# Side-chain substitutions in a nanobody designed against Oryzihumus YjbR

Target sequence, the YjbR protein from Oryzihumus or possibly one domain of it: MSPHPRYEPGDPALLVRVRGLLADLPGVEEHFGVGHPQFQVRAKSLAMFMPEHHGVAWDAVWVKATTEVQQDLVARDGQRWFRPPYVGPRGWVGARLTAFDGDADPAWDDLGELLESAWRSVAPKRVIAAHDG

Starting nanobody (VHH) sequence: QVQLQESGGGLVQAGGSLRLSCAASGSISNIFAVGWYRQAPGKEREQVAGIFLFGYTNYADSVKGRFTISRDNDTVYLQMNSLKPEDTAVYYCAALVLIGEDDVEFEQYWGQGTQVTVSS

Computed backbone of the complex, before any changes:
Amino acid sequence: MSPHPRYEPGDPALLVRVRGLLADLPGVEEHFGVGHPQFQVRAKSLAMFMPEHHGVAWDAVWVKATTEVQQDLVARDGQRWFRPPYVGPRGWVGARLTAFDGDADPAWDDLGELLESAWRSVAPKRVIAAHDG
Amino acid sequence: QVQLQESGGGLVQAGGSLRLSCAASGSISNIFAVGWYRQAPGKEREQVAGIFLFGYTNYADSVKGRFTISRDNDTVYLQMNSLKPEDTAVYYCAALVLIGEDDVEFEQYWGQGTQVTVSS
Repeated sequence: MSPHPRYEPGDPALLVRVRGLLADLPGVEEHFGVGHPQFQVRAKSLAMFMPEHHGVAWDAVWVKATTEVQQDLVARDGQRWFRPPYVGPRGWVGARLTAFDGDADPAWDDLGELLESAWRSVAPKRVIAAHDG
Repeated sequence: QVQLQESGGGLVQAGGSLRLSCAASGSISNIFAVGWYRQAPGKEREQVAGIFLFGYTNYADSVKGRFTISRDNDTVYLQMNSLKPEDTAVYYCAALVLIGEDDVEFEQYWGQGTQVTVSS
């Protein structure tokens, strides 16, 4: 079996894959702040995509979570998970997508669960109930 | 409550340089990012550059290599070199400000704009 190569920095498939993880969550809107995608429900951000930074590959998604979840993920695997600036003190966690072992990396499932939990934390109760029904 | 004041616009010949300034005042401790935008007559407004307080920058392809965004304290600059007539536009700065305590929400504040005119 060939190893699963990591994504190259700036690979447009990364944002496509993140959008796919959010596609079934109602009410999620994508807005561009200062050239970066923000994923929001009624103006509340649940995730942000942070592309290339000063020629260094930071292709990452920052996801709303809890301090406990952030600490567990970072302790488990500091290569894939990190505490982002500014929003880290609010319990957000970063996923360093270029550290994933390609499309088959199980971290994609963890990221999908984080994004759904983030959505549940910001979406209106009626939207969640309609979705779960 | 963030106020933004642009300055540095004007008339310049093609090939010349200008430096725009965006001075921020008010509740500036929560500024997350600042962008420079431009709008030419008959065109939609476009972002030309952005800077995050942690140092990340980005540029539109049309200005990459010619424009540089930078920050010194409460002022964000746009250094515009090798200017072309197609760079003629009103240039605006805008700040994304983090306003929520628990939730992450951004509010966007705009400056009033400064005219840049590049003559051949």

The site combined strand residues of the target, including H36, K44, M48, M50 and W62, with loop residues such as V34, Y86 and R90. The binder's CDR1 lay against target V34, M48, W62 and Y86, its CDR2 reached H36, M50 and P85, and its CDR3 ran past K44, S45 and R90. Residues are numbered sequentially along each chain, without an antibody numbering scheme.

All structures and binding effects described here were computed, and none was measured. Each round modified the running best, initially the starting nanobody, and was compared with it.

## Round 1: F52I, N58S and E105R

Changing F to I at position 52, N to S at position 58 and E to R at position 105 came out behind in the prediction. In CDR2, F52 had rested against target H36 and M50, which isoleucine only grazed, and S58 lost the asparagine's hydrogen bond to the target V34 backbone. In CDR3, R105 stayed beside target K44 and added A43. The CDR2 losses may have outweighed that gain, and the starting design was kept.

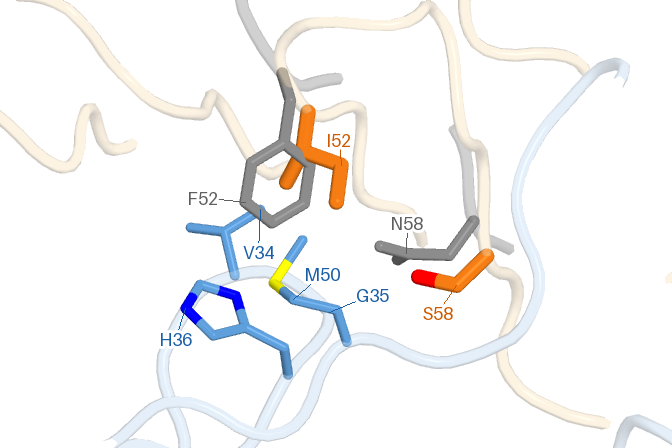
F52I and N58S near target V34, G35, H36 and M50, with old side chains in gray, new ones in orange and target residues in blue. Dashes in these pictures mark polar contacts in a single prediction; only those that persist from model to model count as bonds in the text.

## Round 2: F52I

On its own, F to I at position 52 was computed to be unfavorable. Isoleucine still met target H36 and M50, but neighboring binder L53 lost contact with target Y86. Replacing a flat ring with a smaller, branched side chain may have shifted CDR2 in this setting. The substitution was dropped.

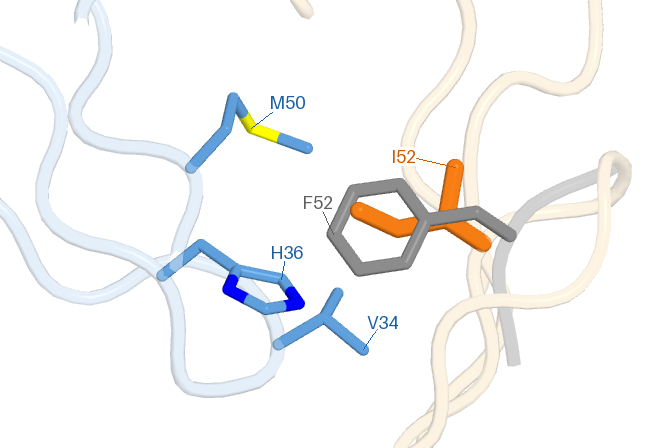
F52I with target V34, H36 and M50.

## Round 3: V34M, Y56R and E101D

V to M at position 34, Y to R at position 56 and E to D at position 101 together came out far behind in the prediction. Binder position 34 remained marginal to the interface, R56 kept the tyrosine's contact with target H53 and added P51, and D101 retained the backbone hydrogen bond to target R90. Elsewhere, binder Q47 and N58 lost their interactions with target V34. These changes did not clearly explain so large a setback, and the starting design stood.

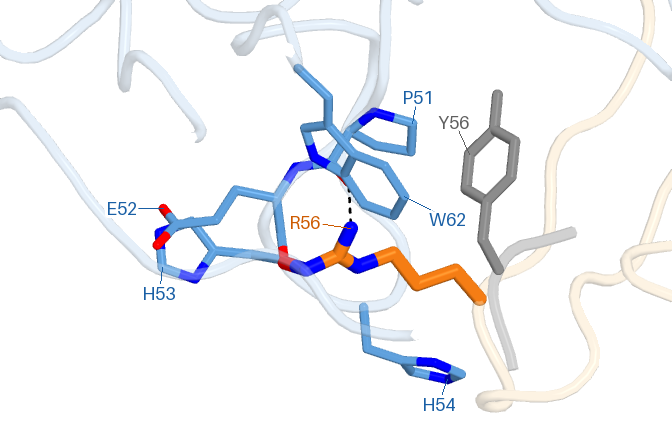
Y56R with target P51, E52, H53, H54 and W62.

## Round 4: L53M and E105R

The pairing of L to M at position 53 with E to R at position 105 was computed to be favorable and became the running best. In CDR2, L53 had leaned on target Y86, whereas methionine found no lasting partner. R105 lay along target A43 and K44, where glutamate had reached only K44. Arginine's long aliphatic stem may have supplied useful surface despite the like charge of K44, but neither substitution was tested alone.

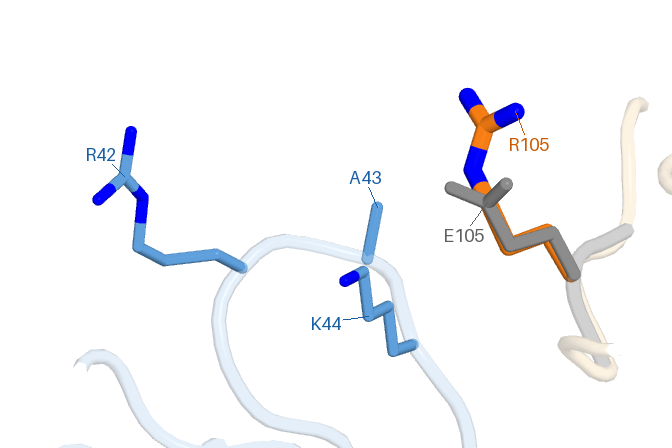
E105R with target R42, A43 and K44.

## Round 5: V34Y, F52Y and D103H

The prediction put V to Y at position 34, F to Y at position 52 and D to H at position 103 behind the running best, and the set was discarded. Binder Y34 hardly reached the target, while Y52 gained a hydrogen bond to target H36 but lost P51. In CDR3, H103 remained against target K44 without the aspartate's salt bridge or its backbone hydrogen bond to R90. Removing an acid from beside a lysine was a plausible cost, though it was not isolated.

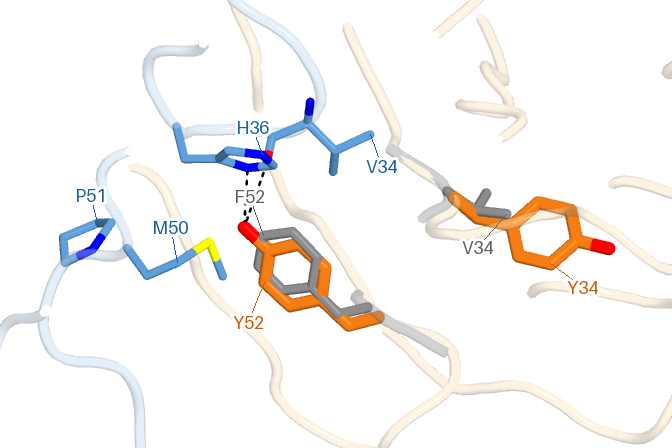
F52Y and V34Y with target V34, H36, M50 and P51.

## Round 6: Y56H

Y to H at position 56 came out level in the prediction, leaving the running best unchanged. Like tyrosine, histidine sat against target P51 and E52 and hydrogen-bonded to the E52 backbone, so the smaller polar ring apparently did the same job. Binder D103 gained a salt bridge to target K64, while CDR3 lost backbone hydrogen bonds to R90 and S45.

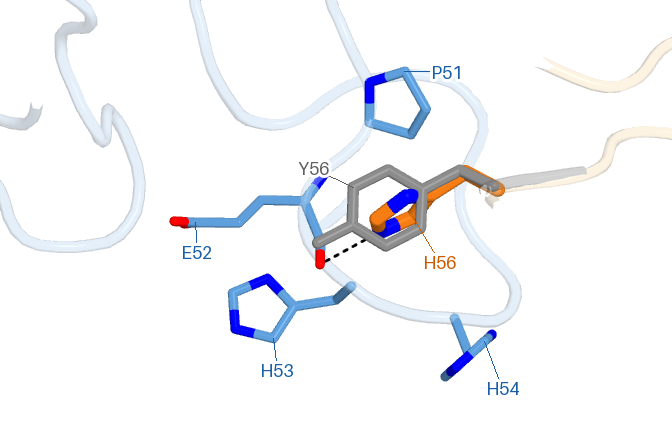
Y56H with target P51, E52, H53 and H54.

## Round 7: G55R and L98S

G to R at position 55 with L to S at position 98 was computed to be strongly unfavorable and was not retained. The backbone of binder G55 had hydrogen-bonded to target H54, which arginine merely brushed. In CDR3, serine was too short to preserve leucine's packing against target R90. Binder F54 also lost target M50, and Q47 lost target V34 and G35. Either the loss of glycine's conformational freedom or the loss of nonpolar surface could have been responsible.

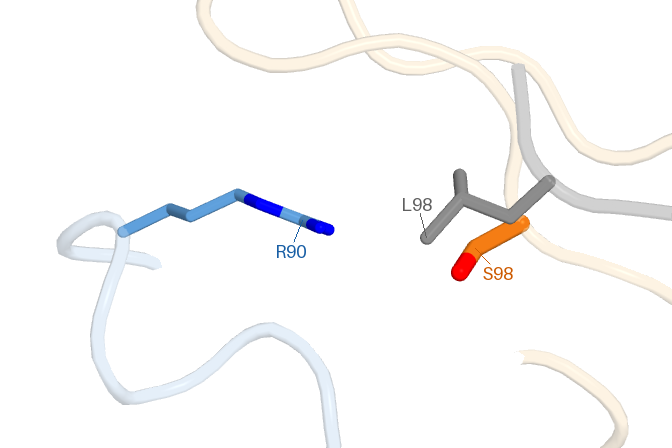
L98S with target R90.

## Round 8: F32L, A33V and Y56G

A design with F to L at position 32, A to V at position 33 and Y to G at position 56 came out ahead in the prediction, and all three were carried forward. In CDR1, L32 kept target W62 and Y86 but gave up M48 and M50, and V33 met target V34 as alanine had. G56 surrendered the tyrosine's interactions with target P51 and E52.

Binder Y37 gained contacts with target V34 and G35, and L96 reached M48, while Q47 and N58 lost their interactions with that same target V34–G35 loop. This exchange suggested that the binder had settled into a different fit, which could not be credited to one substitution.

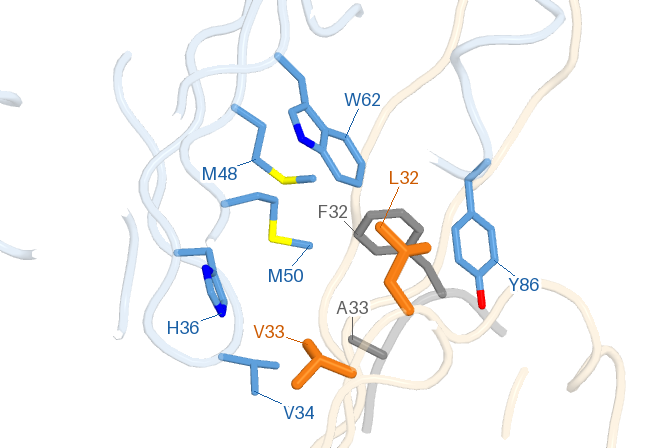
F32L and A33V with target V34, H36, M48, M50, W62 and Y86.

## Round 9: V33H

V to H at position 33 was computed to be unfavorable, so valine stayed. Histidine still touched target V34, but binder Y37 lost its hydrogen bond to the target G35 backbone and L96 lost target G33. A larger, polar ring probably fitted less well against this loop than a compact nonpolar side chain.

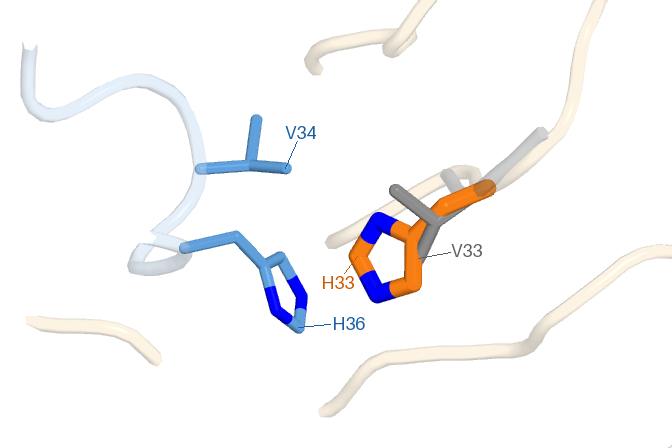
V33H with target V34 and H36.

## Round 10: N30R, L96Y and V104S

N to R at position 30, L to Y at position 96 and V to S at position 104 fell far behind in the prediction and were discarded. The complex could not be placed reliably, so no new contacts could be read. Beforehand, binder N30 had been peripheral, L96 had nestled among target G33, V34, H36 and M48, and V104 had lain against W92 while pairing its backbone with S45. Crowding at position 96 and lost nonpolar contact at position 104 were both possible causes.

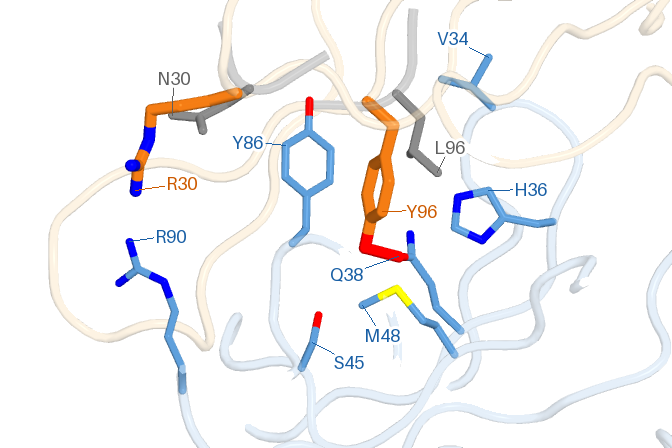
L96Y and N30R with target V34, H36, Q38, S45, M48, Y86 and R90.

## Round 11: F52I

F to I at position 52 came out ahead in the prediction this time and joined the running best. Isoleucine retained only target P51, releasing H36 and M50. Binder G56 gained a backbone hydrogen bond with target G55 and F106 reached W62, although Y37 lost its bond to target G35. Since round 2, the binder had changed at positions 32, 33, 53, 56 and 105. The smaller residue may have allowed closer seating only in this altered background.

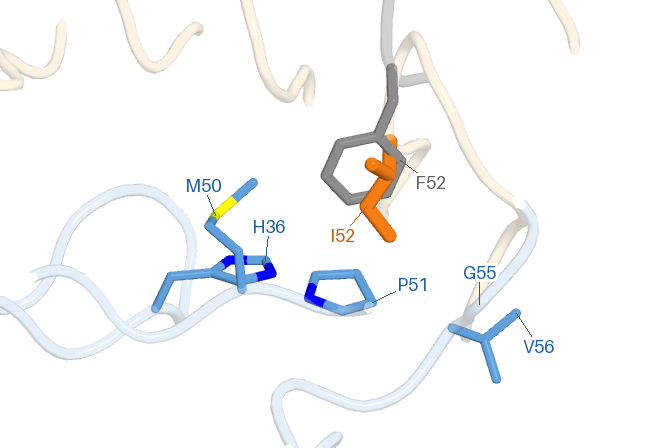
F52I with target H36, M50, P51, G55 and V56.

## Round 12: L32F

Reverting L to F at position 32 was computed to be unfavorable, and leucine was kept. Both side chains met target W62 and Y86, but phenylalanine traded M50 for M48, and binder F106 gained target V87. The contacts gave no clear reason, although this single change showed that the prediction preferred leucine in this background.

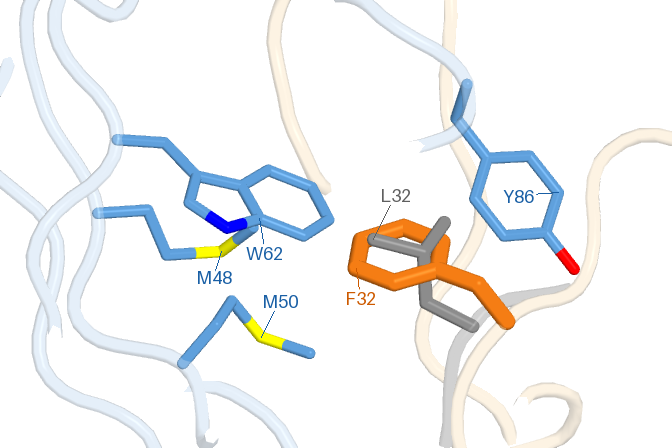
L32F with target M48, M50, W62 and Y86.

## Round 13: F106Y

F to Y at position 106 came out far behind in the prediction and was dropped. This CDR3 phenylalanine had been surrounded by target Q38, S45, M48, W62 and W92. Tyrosine lost both tryptophans and the backbone hydrogen bonds to Q38 and S45. The pocket probably lacked room or a polar partner for the added hydroxyl.

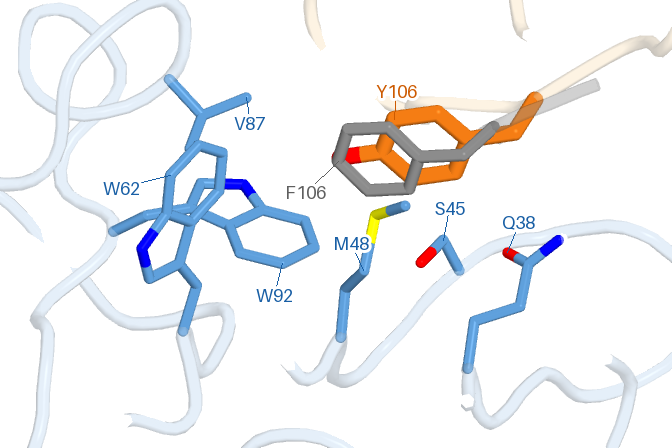
F106Y with target Q38, S45, M48, W62, V87 and W92.

## Round 14: F54G, Y59R and L98F

Combining F to G at position 54, Y to R at position 59 and L to F at position 98 was computed to be highly unfavorable, and the running best stood. Binder F54 had covered target M50, P51, W62, P85 and Y86, with backbone hydrogen bonds to H53 and H54, whereas glycine only skimmed Y86. Position 59 contributed little as either residue, and F98 kept target V87 while exchanging Y86 for R90. Emptying the hydrophobic patch at position 54 was the likeliest cause, though not a proven one.

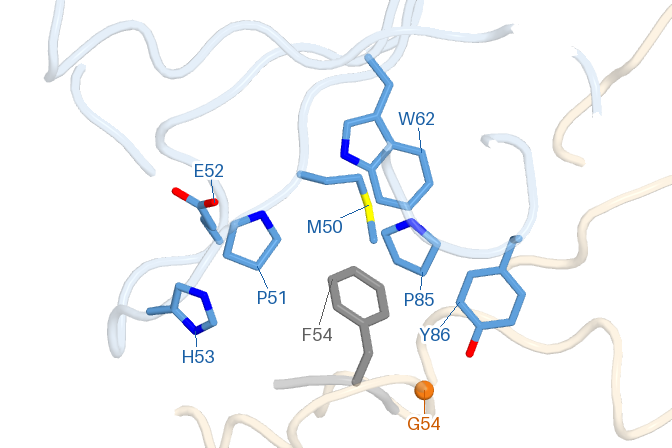
F54G with target M50, P51, E52, H53, W62, P85 and Y86.

## Round 15: F54Y

F to Y at position 54 was computed to be roughly neutral and was not adopted. The ring still covered target M50, W62, P85 and Y86, and a hydrogen bond to the P51 backbone replaced those to H53 and H54. Unlike position 106, this position appeared to accommodate a hydroxyl, perhaps because a backbone partner was within reach.

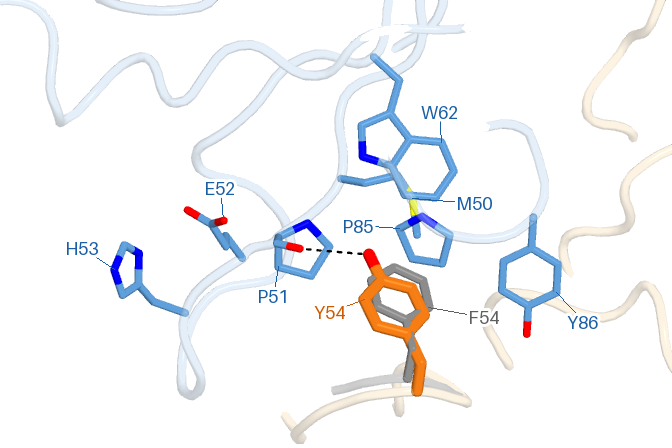
F54Y with target M50, P51, E52, H53, W62, P85 and Y86.

## The final design

The best design overall was that of round 11, carrying F32L, A33V, F52I, L53M, Y56G and E105R. It came out far ahead of the start in the prediction, with a confidently modelled interface.

Final nanobody sequence: QVQLQESGGGLVQAGGSLRLSCAASGSISNILVVGWYRQAPGKEREQVAGIIMFGGTNYADSVKGRFTISRDNDTVYLQMNSLKPEDTAVYYCAALVLIGEDDVRFEQYWGQGTQVTVSS

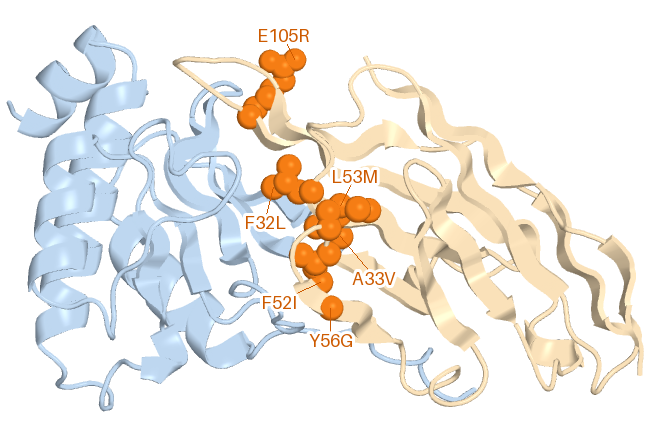
The final complex, with the target in pale blue, the binder in pale orange and side chains that differ from the start as orange spheres.

## What the predictions favored against YjbR

The predictions favored a hydrophobic interface built around target M48, M50, W62, Y86 and W92. Binder position 106 called for phenylalanine, with tyrosine strongly disfavored, while position 54 accepted either ring. Moderate aliphatic side chains suited the neighboring positions: leucine over phenylalanine at 32, valine over histidine at 33, and isoleucine at 52, the last only after other substitutions were in place.

In CDR3, the favored design kept nonpolar L96, L98 and V104, backbone pairing with target S45, and an acidic D103 between target K44 and K64. Support for these, and for glycine at binder position 55, came from grouped substitutions and was less certain. Overall, the predictions argued against stripping nonpolar side chains from the interface, placing polar groups where they lacked partners, and assuming that a larger side chain would fit better.